Reading a nanobody interface on a DUF2283 protein

The starting design is a nanobody of 118 residues, modelled with its three CDR loops against the strands and neighbouring loops of a DUF2283 domain-containing protein from a Candidatus Pacearchaeota archaeon. Every structure and binding effect here is computed, and none is measured.

Target sequence: MIKNETFMYDKDLDRLMIFNKLKADEKVYGSVNILNLTLDITTKNRIANIEIRDISEYLKSIDKDPTILNNMNSAKISIVQVRGGFLIQIVLAGLNKIEKIPYTIPTEEKILITA

Starting nanobody: QVQLQESGGGLVQPGGSLRLSCIASGRTDSILIMGWFRQVPGKERTFVSGITVYSGSTYYVNSVKGRFTISRDRAKNTVYLQMNSLKPEDTAVYYCAAYGYGGDDEYWGQGTQVTVSS

A model of the two together, with the target as the first chain:
Amino acid sequence: MIKNETFMYDKDLDRLMIFNKLKADEKVYGSVNILNLTLDITTKNRIANIEIRDISEYLKSIDKDPTILNNMNSAKISIVQVRGGFLIQIVLAGLNKIEKIPYTIPTEEKILITA
Amino acid sequence: QVQLQESGGGLVQPGGSLRLSCIASGRTDSILIMGWFRQVPGKERTFVSGITVYSGSTYYVNSVKGRFTISRDRAKNTVYLQMNSLKPEDTAVYYCAAYGYGGDDEYWGQGTQVTVSS
């Protein structure tokens, strides 16, 4: 298991978690399941945790090299509002590689979600 | 600050069962994962099982899959480890652990002894 203060990767379960420190007076109030993702949403409309199941299989399916998961020193998320939804971009970095993994979440609702 | 208190350890024969409990107190709304580690004297603590508090996703080390079941009761801030088909190699001090949403938020209980022996 590879872990630091913002992420945890469990190779045996093929699960990656990327998390953020809660702000003052901020609480997690629920979780949302979307595709192979689980998002913990806060009272300030932030993602406090994103759990990604089957991450190595997903990387293979989009022609990316899953071996970066074995040598990560950074995993971060970014969220961009786009037409018809929002984009969650997962940025993995390790050794001499950076991999960016997009998840487009369709919605008709105008809800600002930040990381 | 989070405080953790384990209970439920003891002496059991091979093939027997035990149920461990861990009650969290303090700032429990900041907890992302609760779970269990175990330690044999002279060795490092090793992961056993964990559960995410809000989503309920479960994690197990391969050696306990199918024998141990982790669960939680969010209303009671309590995590349980049901240990079935116990083997002598399961003998250890079992520690409850909690990991918060910040990377530095790591909390440990005092441990409870589990001994599997005839």
């Amino acid at each position: 298991m590879i872990k630091n203060e913002t992420f945890m990767y469990d190779k045996d379960l093929d699960r990656l978690m990327i998390f953020n420190k809660l702000k003052a007076d901020e609480k997690v109030y629920g979780s949302v399941n979307i595709l192979n993702l689980t998002l913990d949403i806060t009272t300030k409309n932030r993602i406090a945790n994103i759990e990604i199941r089957d991450i190595s299989e997903y990387l293979k399916s989009i022609d990316k090299d899953p071996t970066i998961l074995n040598n990560m020193n950074s995993a971060k998320i970014s969220i961009v509002q786009v037409r018809g939804g929002f984009l969650i971009q997962i940025v993995l970095a390790g050794l001499n590689k950076i991999e960016k993994i997009p998840y487009t979440i369709p919605t008709e609702e105008k809800i600002l979600i930040t990381a | 600050q989070v405080q953790l208190q384990e209970s439920g350890g003891g002496l059991v024969q091979p093939g027997g069962s035990l149920r461990l409990s861990c009650i969290a107190s303090g700032r429990t709304d900041s907890i992302l994962i609760m779970g269990w580690f175990r330690q044999v004297p002279g060795k490092e603590r090793t992961f056993v099982s964990g559960i995410t508090v809000y989503s309920g996703s479960t994690y197990y080390v391969n050696s306990v899959k199918g024998r141990f079941t982790i669960s939680r009761d969010r209303a009671k801030n309590t995590v349980y480890l049901q240990m079935n088909s116990l083997k002598p190699e399961d003998t250890a001090v079992y520690y409850c652990a909690a990991y918060g949403y910040g990377g530095d938020d790591e909390y440990w209980g005092q441990g409870t002894q589990v001994t599997v022996s005839s």

Numbering runs sequentially along each chain, with no antibody scheme, and substitutions are always in the binder. In CDR1, L32 rests on target F19 and N49, and I33 on target M17. In CDR2, Y54 lies along target V28 to G30, while Y59 covers target L13 and R15 and hydrogen-bonds to E51. In CDR3, Y101 nestles among target L22, V28, A48 and N49 and hydrogen-bonds to D40, and E106 forms a salt bridge with target K3. This design is the first lead.

Q: If the T58D/G102D variant were made, would it be expected to lose grip on the target?

A: Yes, its predicted grip loosens greatly. In the lead, the backbone of T58 hydrogen-bonds to target R15, and G102 grazes target E5 and K21. The variant has no reliable pose, so its contacts cannot be read. An aspartate at 102 may crowd the loop or repel E5, but either substitution could be responsible.

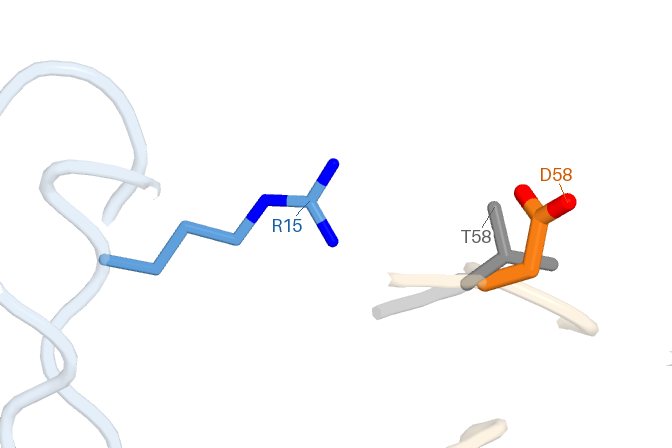
T58D near target R15, with the variant overlaid on the earlier pose; in close-ups the old side chain is gray, the new one orange and target residues blue. Each close-up shows one of several predicted models, with close polar atoms joined by dashes; the text goes by what most predictions agree on, which may be fewer bonds.

Q: Does Y54R/G103N represent an improvement in predicted binding?

A: No, a large regression. Y54 lies against target V28, Y29 and G30 and hydrogen-bonds to the V28 backbone, while G103 only brushes target E5 and F19. Again no trustworthy pose emerges. Arginine may be a poor substitute for a flat ring, or CDR3 may miss the flexibility of glycine.

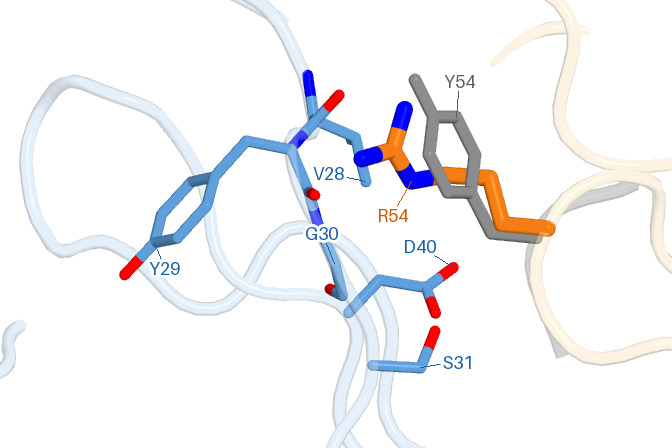
Y54R overlaid on the earlier pose, beside target V28, Y29, G30, S31 and D40.

Q: Would Y54H/D104E be a predicted step backward?

A: No, it is a computed step forward, and becomes the current lead. H54 keeps a ring against target V28, though it gives up the backbone hydrogen bond. D104 sat near the like charge of target E5, whereas E104 has no steady contact in this model. Binder N62 also gains a hydrogen bond to target D12. Reduced repulsion might help, but the two substitutions cannot be separated.

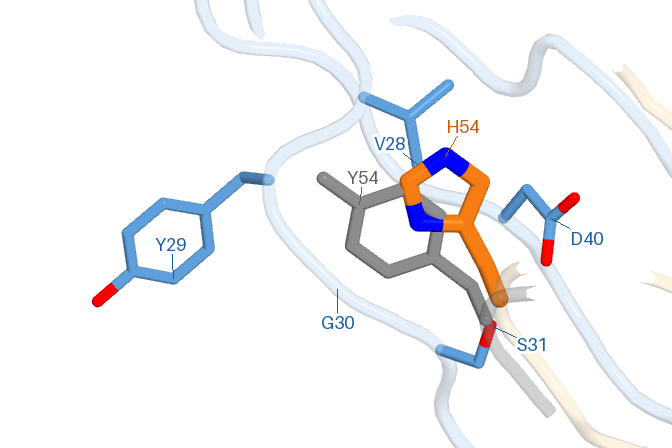
Y54H with target V28, Y29, G30, S31 and D40.

Q: Would L32I/Y59W be expected to lose grip?

A: Yes, its modelled grip is far looser. I32 leaves target F19 and N49 for L22. W59 loses tyrosine's contacts with target L13 and R15 and its hydrogen bond to E51, settling on I2, M8, M17 and F19. The whole pose shifts, and Y101 comes off target V28. The bulkier ring or the differently branched side chain may not fit the original seat.

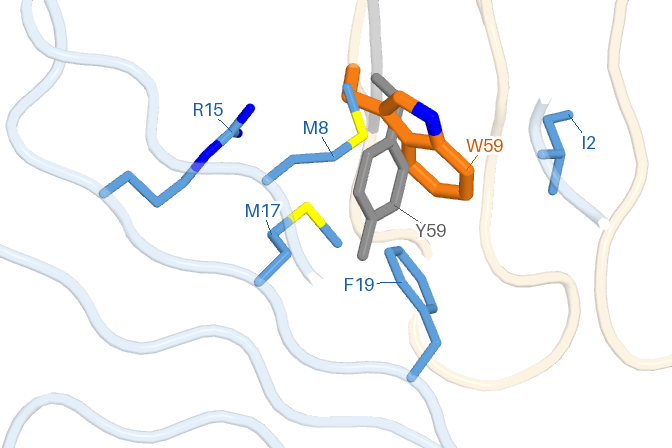
Y59W among target I2, M8, R15, M17 and F19, with the old binder overlaid on the new pose.

Q: Does S30I/T52R improve predicted binding?

A: Yes, an improvement, and this variant is now the current lead. Position 30 only skims target L22, before and after. T52 rested on target M17, but R52 reaches across T38, forms salt bridges with D40 and E51, and hydrogen-bonds to N49. A long, positive side chain suits that acidic pair and is the likelier cause, though it is not tested alone. Binder I33 now packs against target M17 and framework F47 against L13, while the hydrogen bonds from binder S57 and T58 disappear.

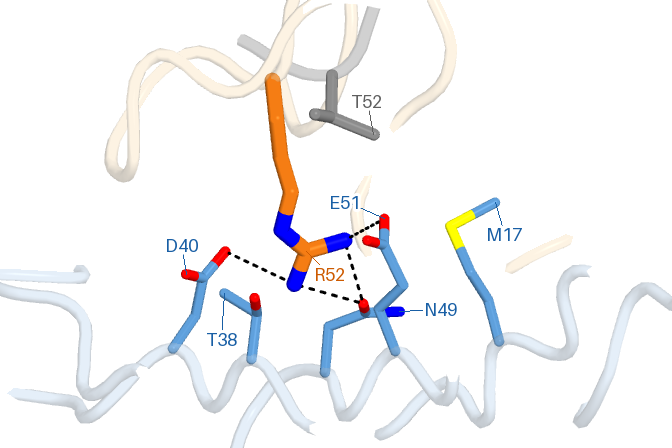
T52R with target M17, T38, D40, N49 and E51.

Q: Would S55Y/Y101F set this binder back in the model?

A: Yes, predicted binding worsens sharply. The backbone of S55 hydrogen-bonds to target S31, and Y101 bonds to target D40 from its niche beside L22 and V28. The variant cannot be placed with confidence. Phenylalanine lacks the hydroxyl that D40 would accept, and tyrosine may be too bulky at 55; either could explain the loss.

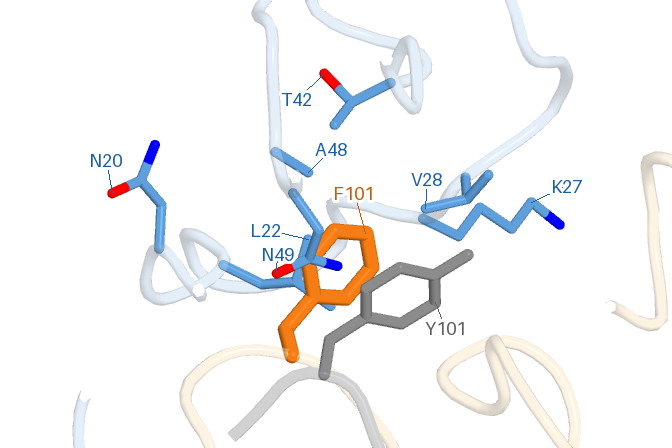
Y101F with target N20, L22, K27, V28, T42, A48 and N49.

Q: Is I30L/S55T predicted to loosen the grip?

A: Yes, by a wide margin. L30 remains at the fringe of target L22. T55 loses the backbone hydrogen bond to target S31 and only grazes S31 and T38, while R52 stops packing against target E51. New contacts, including a backbone bond between binder G103 and target E5, do not compensate. Position 55 may have little room for anything larger than serine.

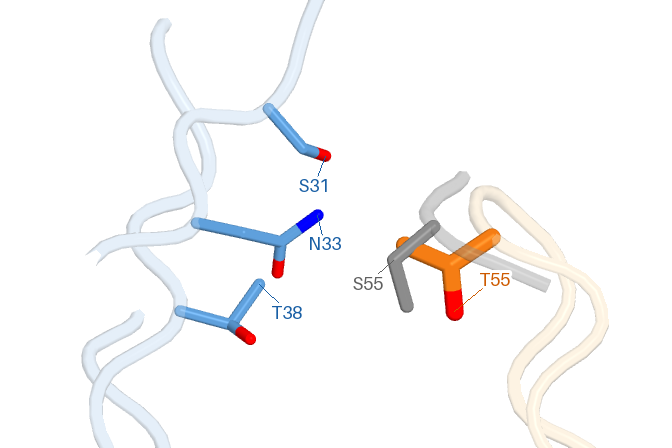
S55T beside target S31, N33 and T38.

Q: Does R52T/H54Y represent a computed improvement?

A: No, a regression in predicted binding. Both positions return to their starting residues, and the pose shifts. Y54 recovers its bond to the target V28 backbone, and binder S57 and T58 regain their hydrogen bonds, but T52 falls back on target M17. The restored bonds appear to be worth less than arginine's salt bridges to target D40 and E51.

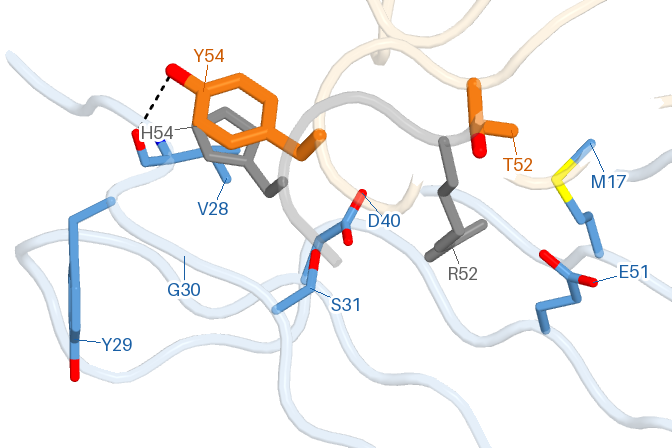
R52T/H54Y with target M17, V28 to S31, D40 and E51.

Q: Would D29E/I33S be a step backward in the predictions?

A: No, more like standing still, so the current lead stays. Position 29 hardly meets target L22 with either acid. S33 gives up isoleucine's contact with target M17, while Y59 picks up target R53. The contact between I33 and M17 therefore seems dispensable in this pairing.

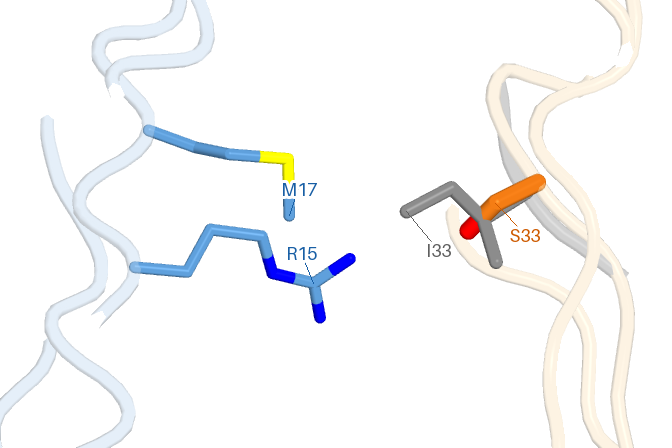
I33S near target R15 and M17.

Q: If R52P/G100S were made, would a looser grip be expected?

A: Yes, the computed grip is much looser. P52 touches target M17 and has no charge to offer D40 or E51. G100 brushed target F19, and S100 makes no lasting contact. Binder S55 gains a hydrogen bond to target E51, apparently a poor replacement for the salt bridges. Proline may also strain the backbone of CDR2.

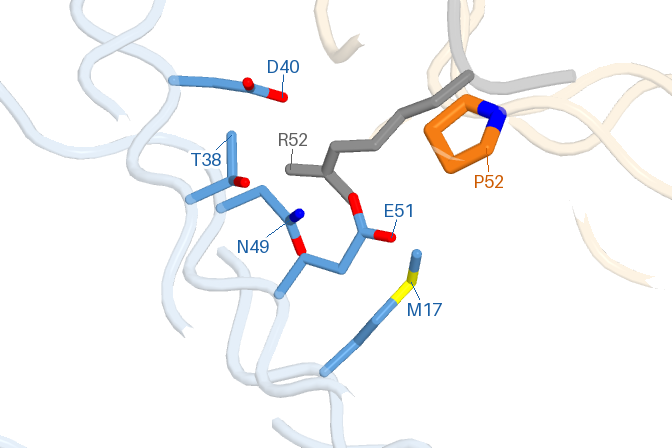
R52P with target M17, T38, D40, N49 and E51.

Q: Does Y99K/G103H improve modelled binding?

A: No, predicted binding is about the same, and the lead is unchanged. K99 keeps tyrosine's contact with target M8 and adds F19. Where G103 made only glancing contact, H103 packs against target K3, N4, E5 and F19 and hydrogen-bonds to the backbones of N4 and F7. The contacts do not explain why this brings no gain.

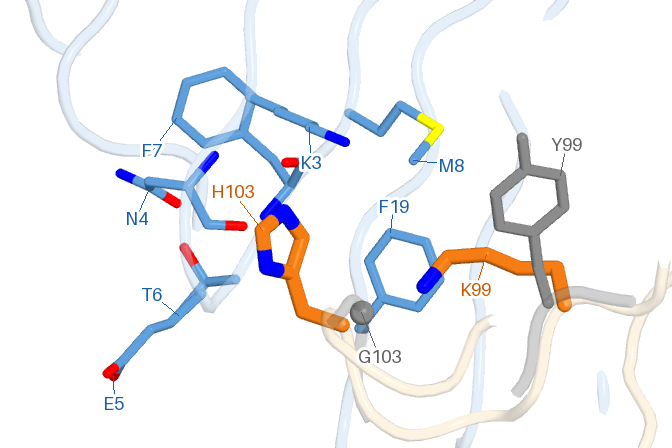
Y99K/G103H with target K3 to M8 and F19.

Q: Would L32Y/Y59F be a computed step backward?

A: Yes, predicted binding worsens greatly. Y32 keeps target N49 but trades F19 for M17. F59 stays on target R15, loses L13 and, lacking a hydroxyl, cannot bond to E51. R52 also loses its hydrogen bond to target N49, so the larger residue at 32 may be disturbing its neighbour.

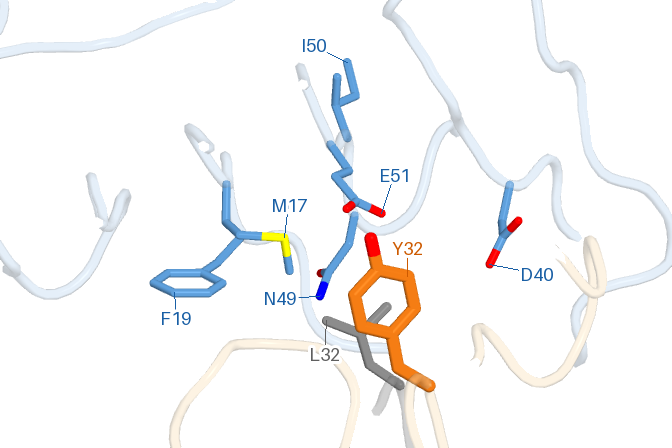
L32Y among target M17, F19, D40, N49, I50 and E51.

Q: Would D29T/Y59L be expected to weaken the hold on the target?

A: Yes, the predicted hold is far weaker. T29 is as peripheral to target L22 as D29 was. L59 scarcely reaches target L13 and R15 and makes no bond to E51, and binder L32 slips off target F19. Since position 29 contributes so little contact, the missing tyrosine is the more plausible cause.

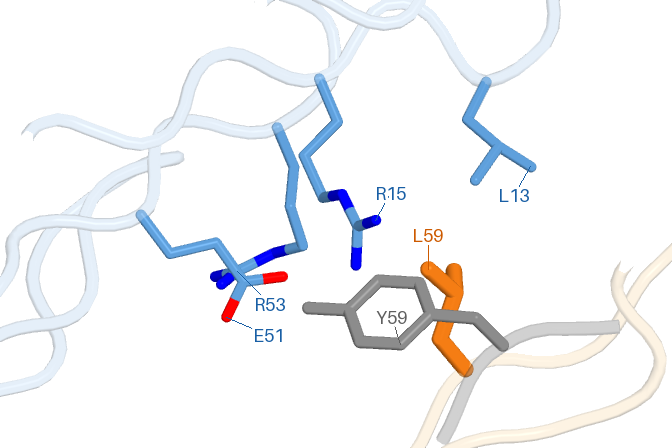
Y59L with target L13, R15, E51 and R53.

Q: Does L32Y/Y59V represent a predicted improvement?

A: No, a large regression in the model. Y32 exchanges target F19 and N49 for M17, and the short V59 only grazes target L13 and R15, with no bond to E51. As in the other L32Y variant, R52 loses its bond to target N49, which strengthens the suspicion that tyrosine fits poorly at 32.

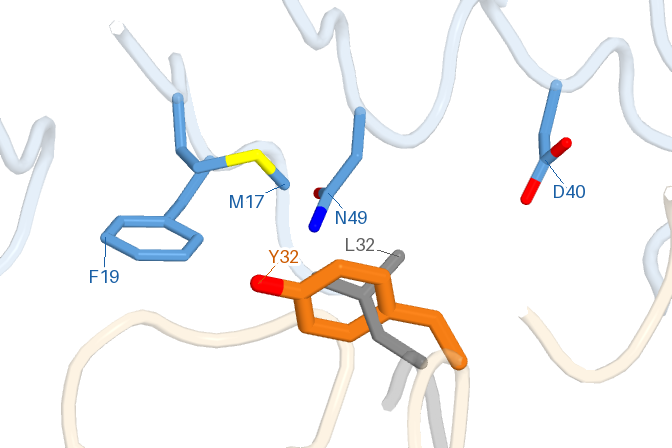
L32Y with target M17, F19, D40 and N49.

Q: Would L32V/Y59E be a step backward for modelled binding?

A: Yes, a long one in the predictions. The smaller V32 keeps target N49 but loses F19. E59 touches target L13 and puts a negative charge beside E51, where tyrosine offered a hydrogen bond. Repulsion may thus compound the lost packing, and new backbone bonds from binder Y101 to target N20 and K21 do not make up for it.

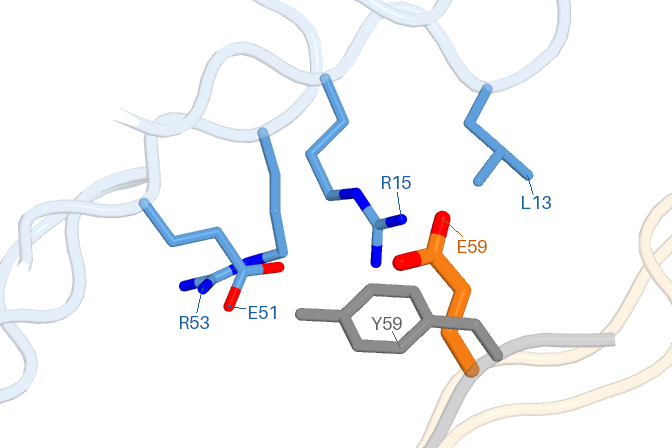
Y59E near target L13, R15, E51 and R53.

Q: If R52H/G102A were made, is it predicted to lose grip?

A: Yes, its computed grip loosens considerably. H52 hydrogen-bonds to target D40 but loses the salt bridges and the contacts with T38, N49 and E51. A102 packs against target K21, which glycine only brushed. Histidine is shorter than arginine and mostly uncharged, so it probably cannot serve both acids, although the lost glycine may also matter.

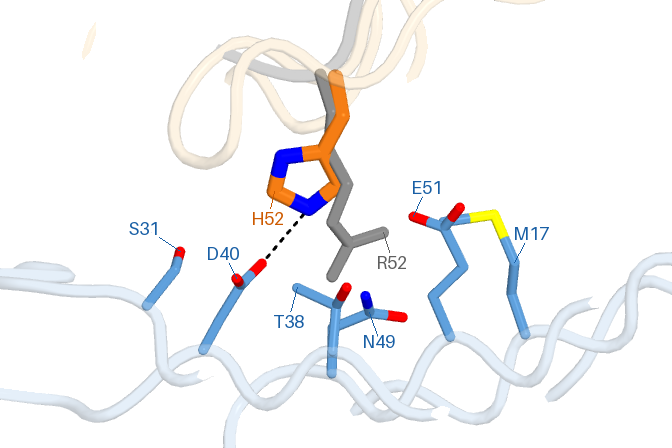
R52H with target M17, S31, T38, D40, N49 and E51.

The best design overall carries S30I/T52R/Y54H/D104E. Its predicted binding is far better than that of the start, with moderate confidence in the modelled interface. Here E104 lies close to target E5, so lasting relief of that repulsion is doubtful.

Final nanobody: QVQLQESGGGLVQPGGSLRLSCIASGRTDIILIMGWFRQVPGKERTFVSGIRVHSGSTYYVNSVKGRFTISRDRAKNTVYLQMNSLKPEDTAVYYCAAYGYGGEDEYWGQGTQVTVSS

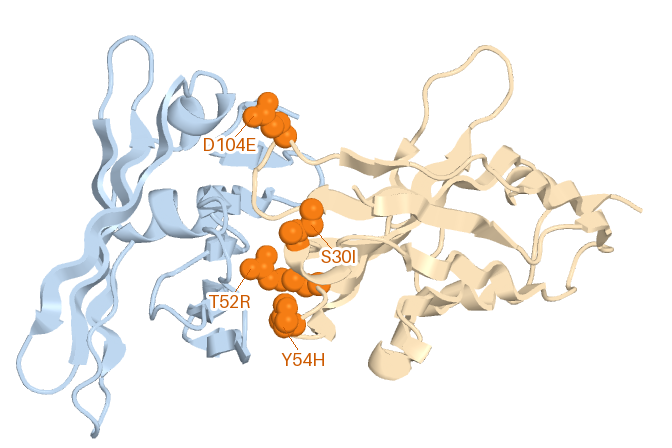
The final complex, with the target pale blue, the binder pale orange and side chains that differ from the start as orange spheres.

What does this target want from a binder? Every variant pairs substitutions, so lessons about single positions are inferences. The predictions favor a long, positive side chain at binder position 52, where arginine spans target D40 and E51. They favor tyrosine at 59, with its ring on target L13 and R15 and its hydroxyl toward E51, and tyrosine at 101, packed by target L22 and V28 and bonded to D40. Leucine at 32 suits target F19 and N49, histidine at 54 keeps a ring on target V28, and a small serine at 55 bonds through its backbone to target S31.

Binder positions 29, 33, 99 and 103 appear more forgiving, each accepting a substitution in a variant with little predicted change. The predictions disfavor shortening R52, replacing L32 or either key tyrosine, enlarging S55, substituting G100 or G102, and placing an acid next to target E51.